Q: The target is an HNH domain-containing protein from Pseudomonadota, with this sequence: MPTAIQRHRHQAFQTQSQRCFYCGAPMWETDPSKFAAHFRLSIAEAGHFRCTAEHLVARKDGGKNIGANISAACLFCNRTRHRAANALPSEQFQKKVRQRLKQGKWHPPHILLALHMGISNRPSEE

The starting design is a 91-residue minibinder: SELERRRRRAADLAMRLIRRVQAAAAASSGSSSSGFGWSSYGEDDDSSSSPTDRGVRTIYKLYRKLAETNDDERKLELYRRIIKMLSRLLQ

Predicted structure:
């Protein structure tokens, strides 16, 4: 039986077009195999892009398990934000992540390129 | 237009070269550990950068610049730089 948090994570995942709230990378929910094959990553590498529930306001700060407070974030971004005892507020963390992505320094360069190629490989207006 | 055709061909060539770089990396590192900078917020790249990593980072940054560029002549210049760098990685 899915928990409320799991339902809210999945709803956010869908609303966010399957992209991480912080880094914008594509994510997967249950089985990394298709994700890994599409982006030409190992299963271990794909693991960092597992979709997780991210509390925008942490529970210790009064954040509730409601849809408005739960976003979908990849495992790497979620884990990185909460590594410090005083995690940055979500908006400040997102800005930091986006700045580091512009520098090519948030994820390893070969991962960034692989993700770009898989995203750009779709038939689009380009 | 001729310029648009050149841009598309350059994009296609760059894509094929990237696939070769990815395949070469997979073959050489079939047991490679997680290579993320996941130990910290944007780890200082002075301590972990190889020439190959710096090259791939530059290629990625050129692709980001492509997404910000609307001028086909500028895009073509960016693709030429990307192709040159990819070719050197494959030597």
């Amino acid at each position: 039986m899915p928990t409320a948090i799991q339902r809210h994570r999945h709803q956010a995942f869908q609303t966010q077009s399957q992209r991480c709230f912080y880094c914008g990378a594509p994510m997967w929910e249950t089985d990394p195999s298709k994700f890994a094959a599409h982006f030409r990553l190992s299963i271990a590498e794909a693991g960092h892009f597992r979709c997780t529930a991210e509390h925008l306001v942490a529970r210790k700060d009064g954040g509730k398990n409601i849809g408005a407070n739960i976003s979908a974030a990849c495992l790497f971004c979620n884990r990185t934000r909460h590594r410090a005892a005083n995690a940055l507020p979500s908006e400040q963390f997102q800005k930091k992540v986006r700045q580091r992505l512009k520098q090519g320094k948030w994820h390893p360069p070969h991962i960034l390129l692989a993700l770009h190629m898989g995203i750009s490989n779709r038939p689009s207006e380009e | 237009s001729e310029l648009e055709r050149r841009r598309r061909r350059a994009a296609d060539l760059a894509m094929r070269l990237i696939r070769r770089v990815q395949a070469a990396a997979a073959a050489s590192s079939g047991s490679s550990s997680s290579g993320f900078g996941w130990s910290s917020y944007g780890e200082d790249d002075d301590s972990s950068s190889s020439p190959t990593d710096r090259g791939v980072r530059t290629i990625y940054k050129l692709y980001r610049k492509l997404a910000e560029t609307n001028d086909d002549e500028r895009k073509l210049e960016l693709y030429r730089r990307i192709i040159k760098m990819l070719s050197r990685l494959l030597q």

How does it sit on the target?

A: Two helices and the loop between them make the contacts. On the binder's first helix, Met15 and Ile18 meet target Met117, while Arg19 and Gln22 lie against target Arg40. The loop's Phe36 and Trp38 reach target His48. The second helix sets Val56, Ile59, Tyr60 and Tyr63 along a largely nonpolar target patch including Pro109, Leu112, Leu113 and Met117, with binder Arg57, Lys61 and Arg64 beside the target stretch from Lys102 to Lys105. All structures and outcomes here are computed rather than measured, with binding changes reflecting how a prediction model judges each variant's interface.

Q: What does the replacement E43Y do?

A: Glu43, in the binder's loop, only grazes target Arg100. The variant shows a large predicted loss. Tyr43 reaches target Thr80, Leu88, Phe93 and Lys96, while binder Gln22 leaves target Arg40. The added contacts don't explain the result, though an acid may suit this basic neighborhood better.

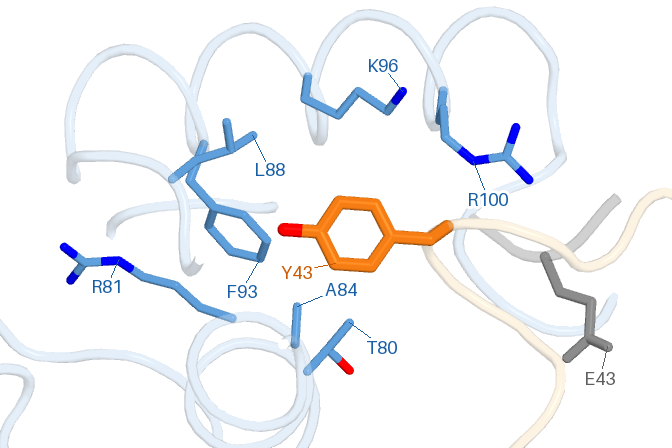
E43Y near target Thr80, Phe93, Lys96 and Arg100, with the old side chain gray, the new one orange and target residues blue. Dashes in these pictures mark polar contacts in a single prediction; a bond that most other predictions lack is treated as absent in the text.

Q: What about Y41E together with Y60V?

A: The binder's Tyr41 brushes target Trp106, and its Tyr60 rests against target Gly104 and Leu112. This pair underperforms badly in silico. The model cannot place the binder with confidence, so there are no new contacts to read, and this variant alone cannot separate the two replacements.

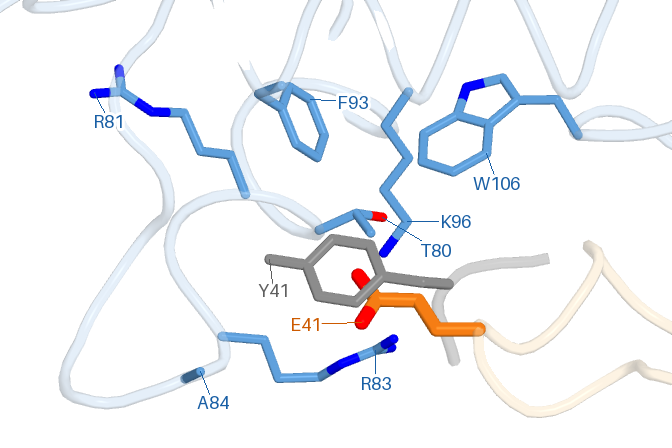
Y41E with target Thr80, Arg83, Phe93 and Trp106.

Q: And F36L?

A: Phe36 lies in the binder's loop, against target Glu45 and His48. The prediction is essentially unchanged, and the starting design stays. Leu36 finds no lasting partner, while binder Asp44 gains a backbone hydrogen bond to target Arg100. The phenyl ring's contacts seem dispensable.

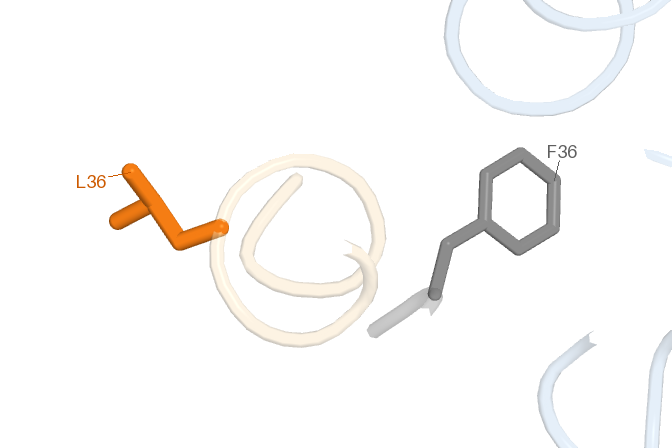
F36L, with no target residue near enough to draw.

Q: How does F36M fare with K61D?

A: Besides removing that ring, this replaces binder Lys61, which leans on target Gln103. By the model, the variant is far less likely to bind. The binder shifts, Met36 holds no steady contact, and Asp61 only skims target Lys102. Binder Met15 trades target Met117 for Ile119. Since leucine is tolerated at 36, suspicion falls on the charge reversal at 61, though it isn't isolated.

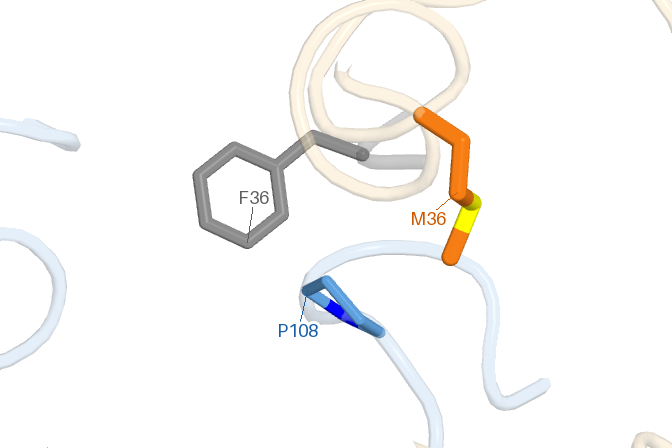
F36M beside target Pro108.

Q: What happens with M15Q?

A: Binder Met15 touches target Met117 and Asn121. The result is a predicted loss. Gln15 keeps neither contact, and new hydrogen bonds from binder Asp44 and Tyr60 don't compensate. Losing touch with target Met117 may be the cost.

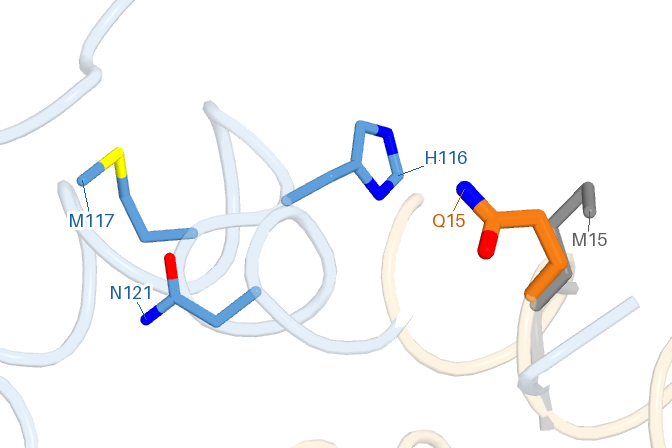
M15Q with target His116, Met117 and Asn121.

Q: What does W38Y change?

A: The binder's Trp38 sits against target His48 and Phe76. Tyrosine underperforms by a wide margin in silico. Yet it keeps both partners, adds target His107, Pro108 and Ile111, and hydrogen-bonds to that histidine. Binder Gly42 loses its backbone hydrogen bond to target Arg100, so perhaps the smaller ring seats the loop differently. Its own contacts don't account for the drop.

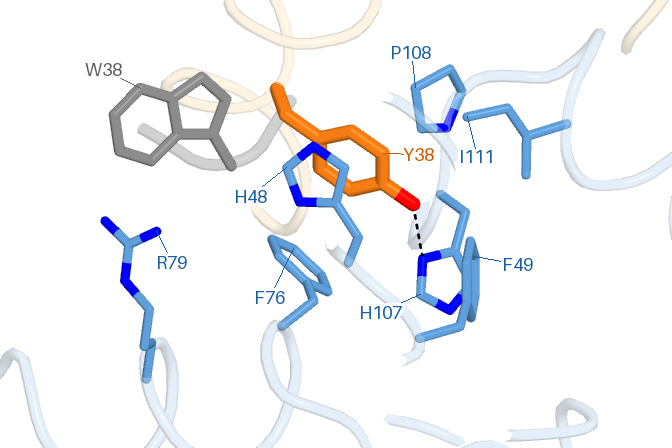
W38Y among target His48, Phe76, His107, Pro108 and Ile111.

Q: And R19S?

A: Binder Arg19 lies against target Arg40, bringing two positive charges together. Serine makes the design less likely to bind, by the model. Ser19 hydrogen-bonds to target Arg40, while binder Gln22 loses contact with it. The packing of a long side chain may be worth more here than relief from repulsion.

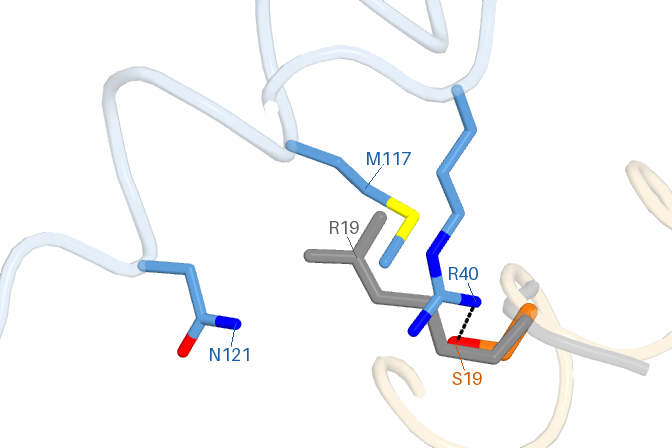
R19S with target Arg40, Met117 and Asn121.

Q: What about K61Y?

A: Lys61, on the binder's second helix, contacts target Gln103. The predicted loss is large. Tyr61 makes no stable contact, which suggests that a flexible lysine fits this edge of the interface in a way a rigid ring cannot.

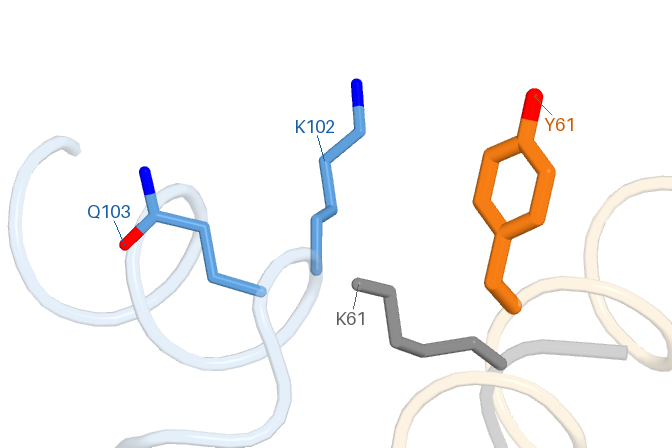
K61Y beside target Lys102 and Gln103.

Q: What comes of G37F?

A: Gly37, in the binder's loop, has no regular target partner. The variant underperforms in silico. Phe37 reaches target Pro108 and His110, and binder Trp38 gains a hydrogen bond to target His107, while binder Gln22 leaves target Arg40. The loop may need glycine's flexibility more than the extra contact.

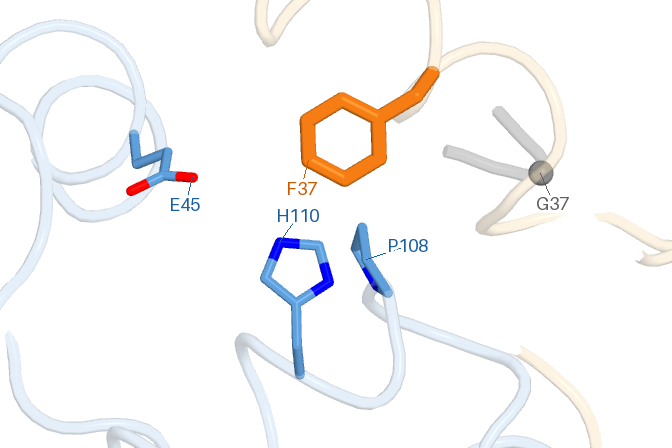
G37F with target Glu45, Pro108 and His110.

Q: How about M15H with K61S?

A: The binder's Met15 meets target Met117 and Asn121, and its Lys61 meets target Gln103. Replacing both brings a large predicted loss. His15 just grazes target Met117 and Ser120, and Ser61 has no steady partner. Binder Arg57 and Ile59 also slip off target Pro109 and Leu113, respectively. Both positions are sensitive individually, so either replacement could contribute.

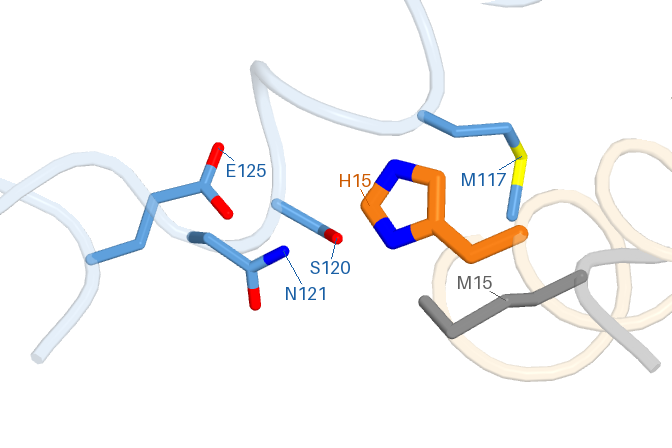
M15H near target Met117, Ser120 and Asn121.

Q: What does R57I do?

A: Binder Arg57 lies along target Gly104, Lys105 and Pro109, and hydrogen-bonds to the glycine's backbone. The model finds this variant less likely to bind. Ile57 still touches target Gly104 and Pro109, but its side chain cannot donate a hydrogen bond, a plausible reason for the decline.

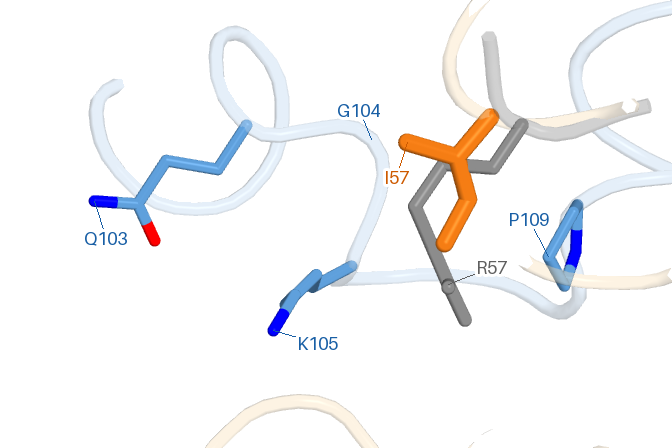
R57I with target Gln103, Gly104, Lys105 and Pro109.

Q: And Q22L?

A: Gln22, on the binder's first helix, rests against target Arg40. Leucine brings a predicted gain, so this becomes the best design so far and Q22L is carried forward. Leu22 settles against target His110 and Ala114, and binder Trp38 gains a hydrogen bond to target His107. Leucine probably extends the nonpolar contact along the target helix that carries Leu113.

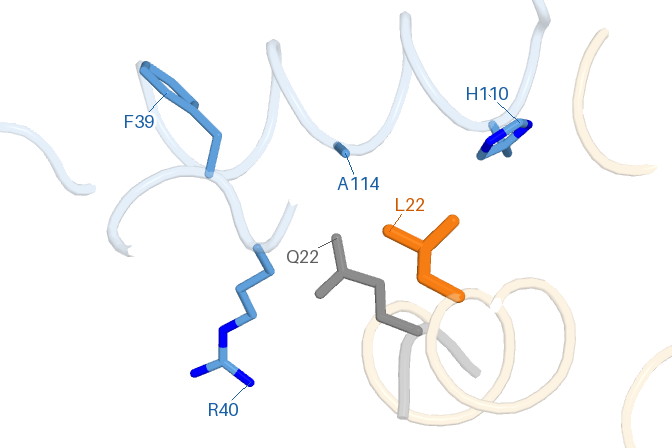
Q22L with target Phe39, Arg40, His110 and Ala114.

Q: From there, what about L22I with Y60V?

A: The binder's Leu22 touches target His110 and Ala114, and its Tyr60 touches target Gly104 and Leu112. In silico, the pair greatly underperforms the best design so far. No reliable binding pose emerges. That also happens with the earlier pair containing Y60V, which points toward position 60 and leaves isoleucine's effect unknown.

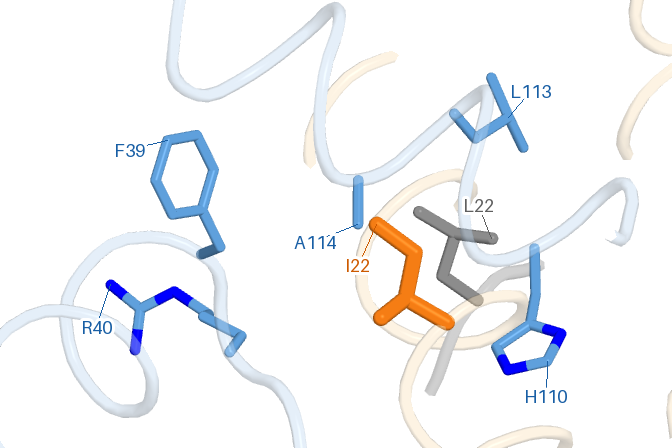
L22I near target His110, Leu113 and Ala114.

Q: What happens with Y41I and Y60I?

A: In the best design so far, binder Tyr41 lies against target His107, Pro108 and Pro109, while binder Tyr60 covers target Gly104 and Leu112. The predicted loss is steep. Ile41 meets target Trp106 instead, and Ile60 keeps target Leu112 but exchanges Gly104 for Pro109. Binder Glu43 also leaves target Thr80 and Trp106. A short, branched residue may not span the ring's site at 60, though the two effects are entangled.

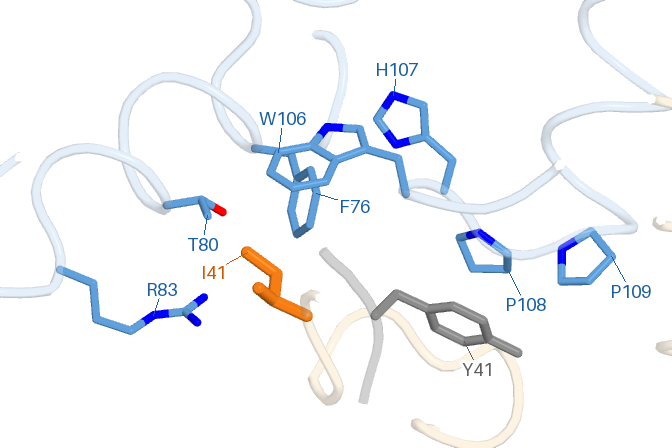
Y41I with target Trp106, His107, Pro108 and Pro109.

Q: And F36L with Y60E?

A: Binder Phe36 now has no steady contact, whereas binder Tyr60 still meets target Gly104 and Leu112. By the model, binding is much less likely, and the binder's placement is uncertain. F36L is neutral in the starting design, so the likelier cause is swapping an aromatic ring for a charge beside a nonpolar surface.

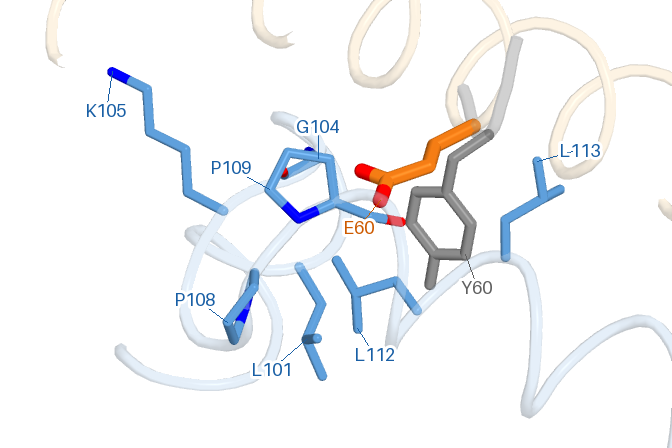
Y60E among target Leu101, Gly104, Pro109 and Leu112.

Q: What about M15D with G42E?

A: Binder Met15 touches target Met117, and the backbone of binder Gly42 hydrogen-bonds to target Arg100 and Trp106. The variant comes out about level in silico and is not kept. Asp15 still contacts target Met117. Glu42 only brushes target Arg100, but binder Glu43 takes up a backbone hydrogen bond to it. These preserved contacts may explain the tolerance, or the replacements may offset each other.

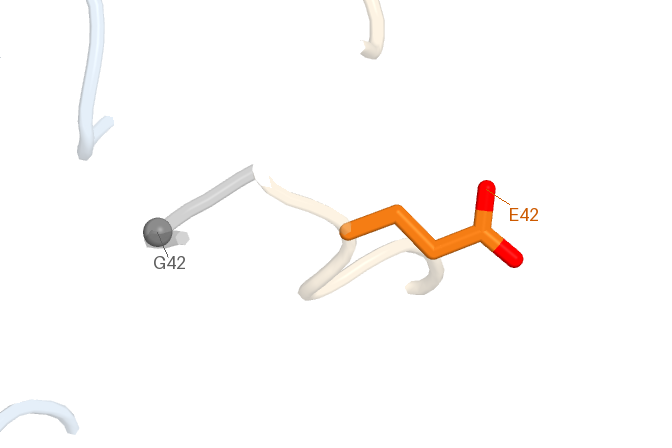
G42E, with no target residue within drawing distance.

Q: What does Y60V do alone?

A: It removes the binder ring that lies on target Gly104 and Leu112. There is a large predicted loss, and the model finds no dependable pose. This replacement is therefore enough to account for both pairs containing it. Valine is probably too short to fill the site, and it is also a poor helix former.

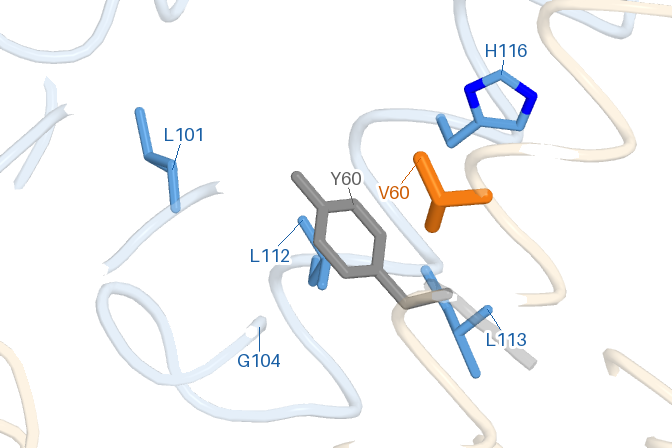
Y60V with target Leu101, Gly104, Leu112 and Leu113.

Q: And D53S?

A: Asp53, on the binder's second helix, makes glancing contact with target Pro109. The prediction hardly moves, so aspartate stays. Ser53 grazes the same proline, suggesting that the charge matters little here.

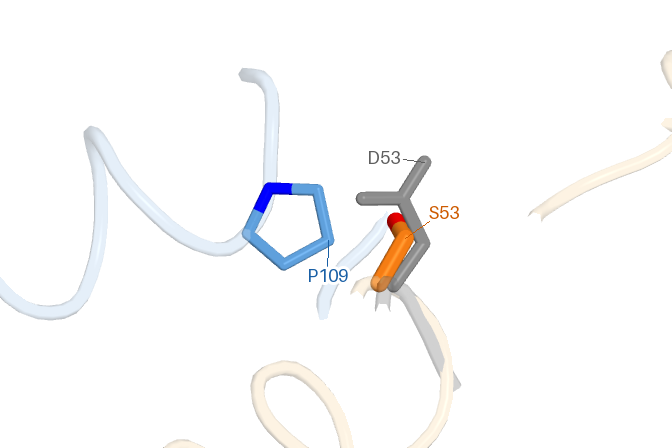
D53S beside target Pro109.

Q: How does R19Y fare with Y41E?

A: Binder Arg19 sits against the like-charged target Arg40, and binder Tyr41 against target His107, Pro108 and Pro109. The pair outperforms the best design so far in silico, and both replacements are kept. Tyr19 contacts target Arg40 and Met117, Glu41 lightly touches target Arg100, and binder Asp53 settles onto target Pro109. Tyrosine may supply the bulk that serine lacks without arginine's repulsion, and glutamate may suit the basic surroundings, but neither can be credited alone.

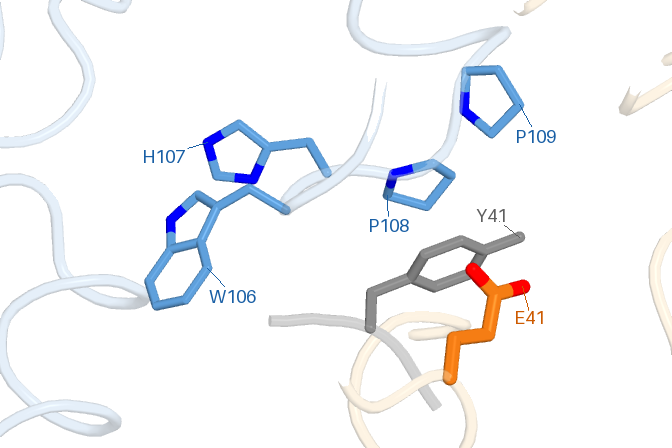
Y41E with target Trp106, His107, Pro108 and Pro109.

Q: Which design is best overall?

A: The one carrying R19Y, Q22L and Y41E. It outperforms the starting design in silico, and its interface is predicted with confidence. Its sequence is: SELERRRRRAADLAMRLIYRVLAAAAASSGSSSSGFGWSSEGEDDDSSSSPTDRGVRTIYKLYRKLAETNDDERKLELYRRIIKMLSRLLQ

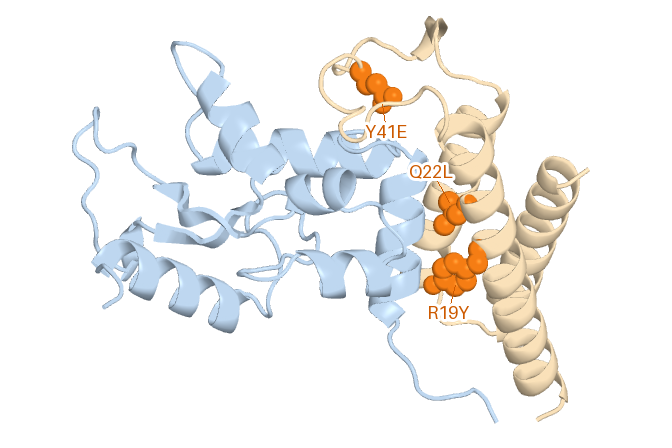
The whole final complex, with the target pale blue, the binder pale orange and side chains that differ from the start as orange spheres.

Q: So what does this target want from a binder?

A: The predictions favor nonpolar and aromatic side chains along the target helix from Pro109 to Met117. Binder Tyr60 has the strongest support, since every variant replacing it suffers a large predicted loss. Binder Ile18, Val56, Ile59 and Tyr63 surround target Leu113, though none is varied. Leucine at binder position 22 extends that surface, and a large uncharged residue appears to suit position 19. At 15, keeping contact with target Met117 may matter more than methionine itself.

Around target Gln103 and Gly104, the model prefers the binder's long, basic Arg57 and Lys61, which both hydrogen-bond to target backbone in the final design. In the binder's loop it favors tryptophan at 38 and glycine at 37. Acids there complement the target's lysines, with binder Glu43 and Asp46 forming salt bridges to target Lys96 and Lys105, respectively. Binder positions 36 and 53 look more forgiving.

The predictions argue against short or charged residues at 60, serine at 19, glutamine at 15, and giving up Arg57 or Lys61. They also discourage choosing loop aromatics just for added contacts: E43Y, W38Y and G37F each touch more of the target, yet each is predicted to bind less well.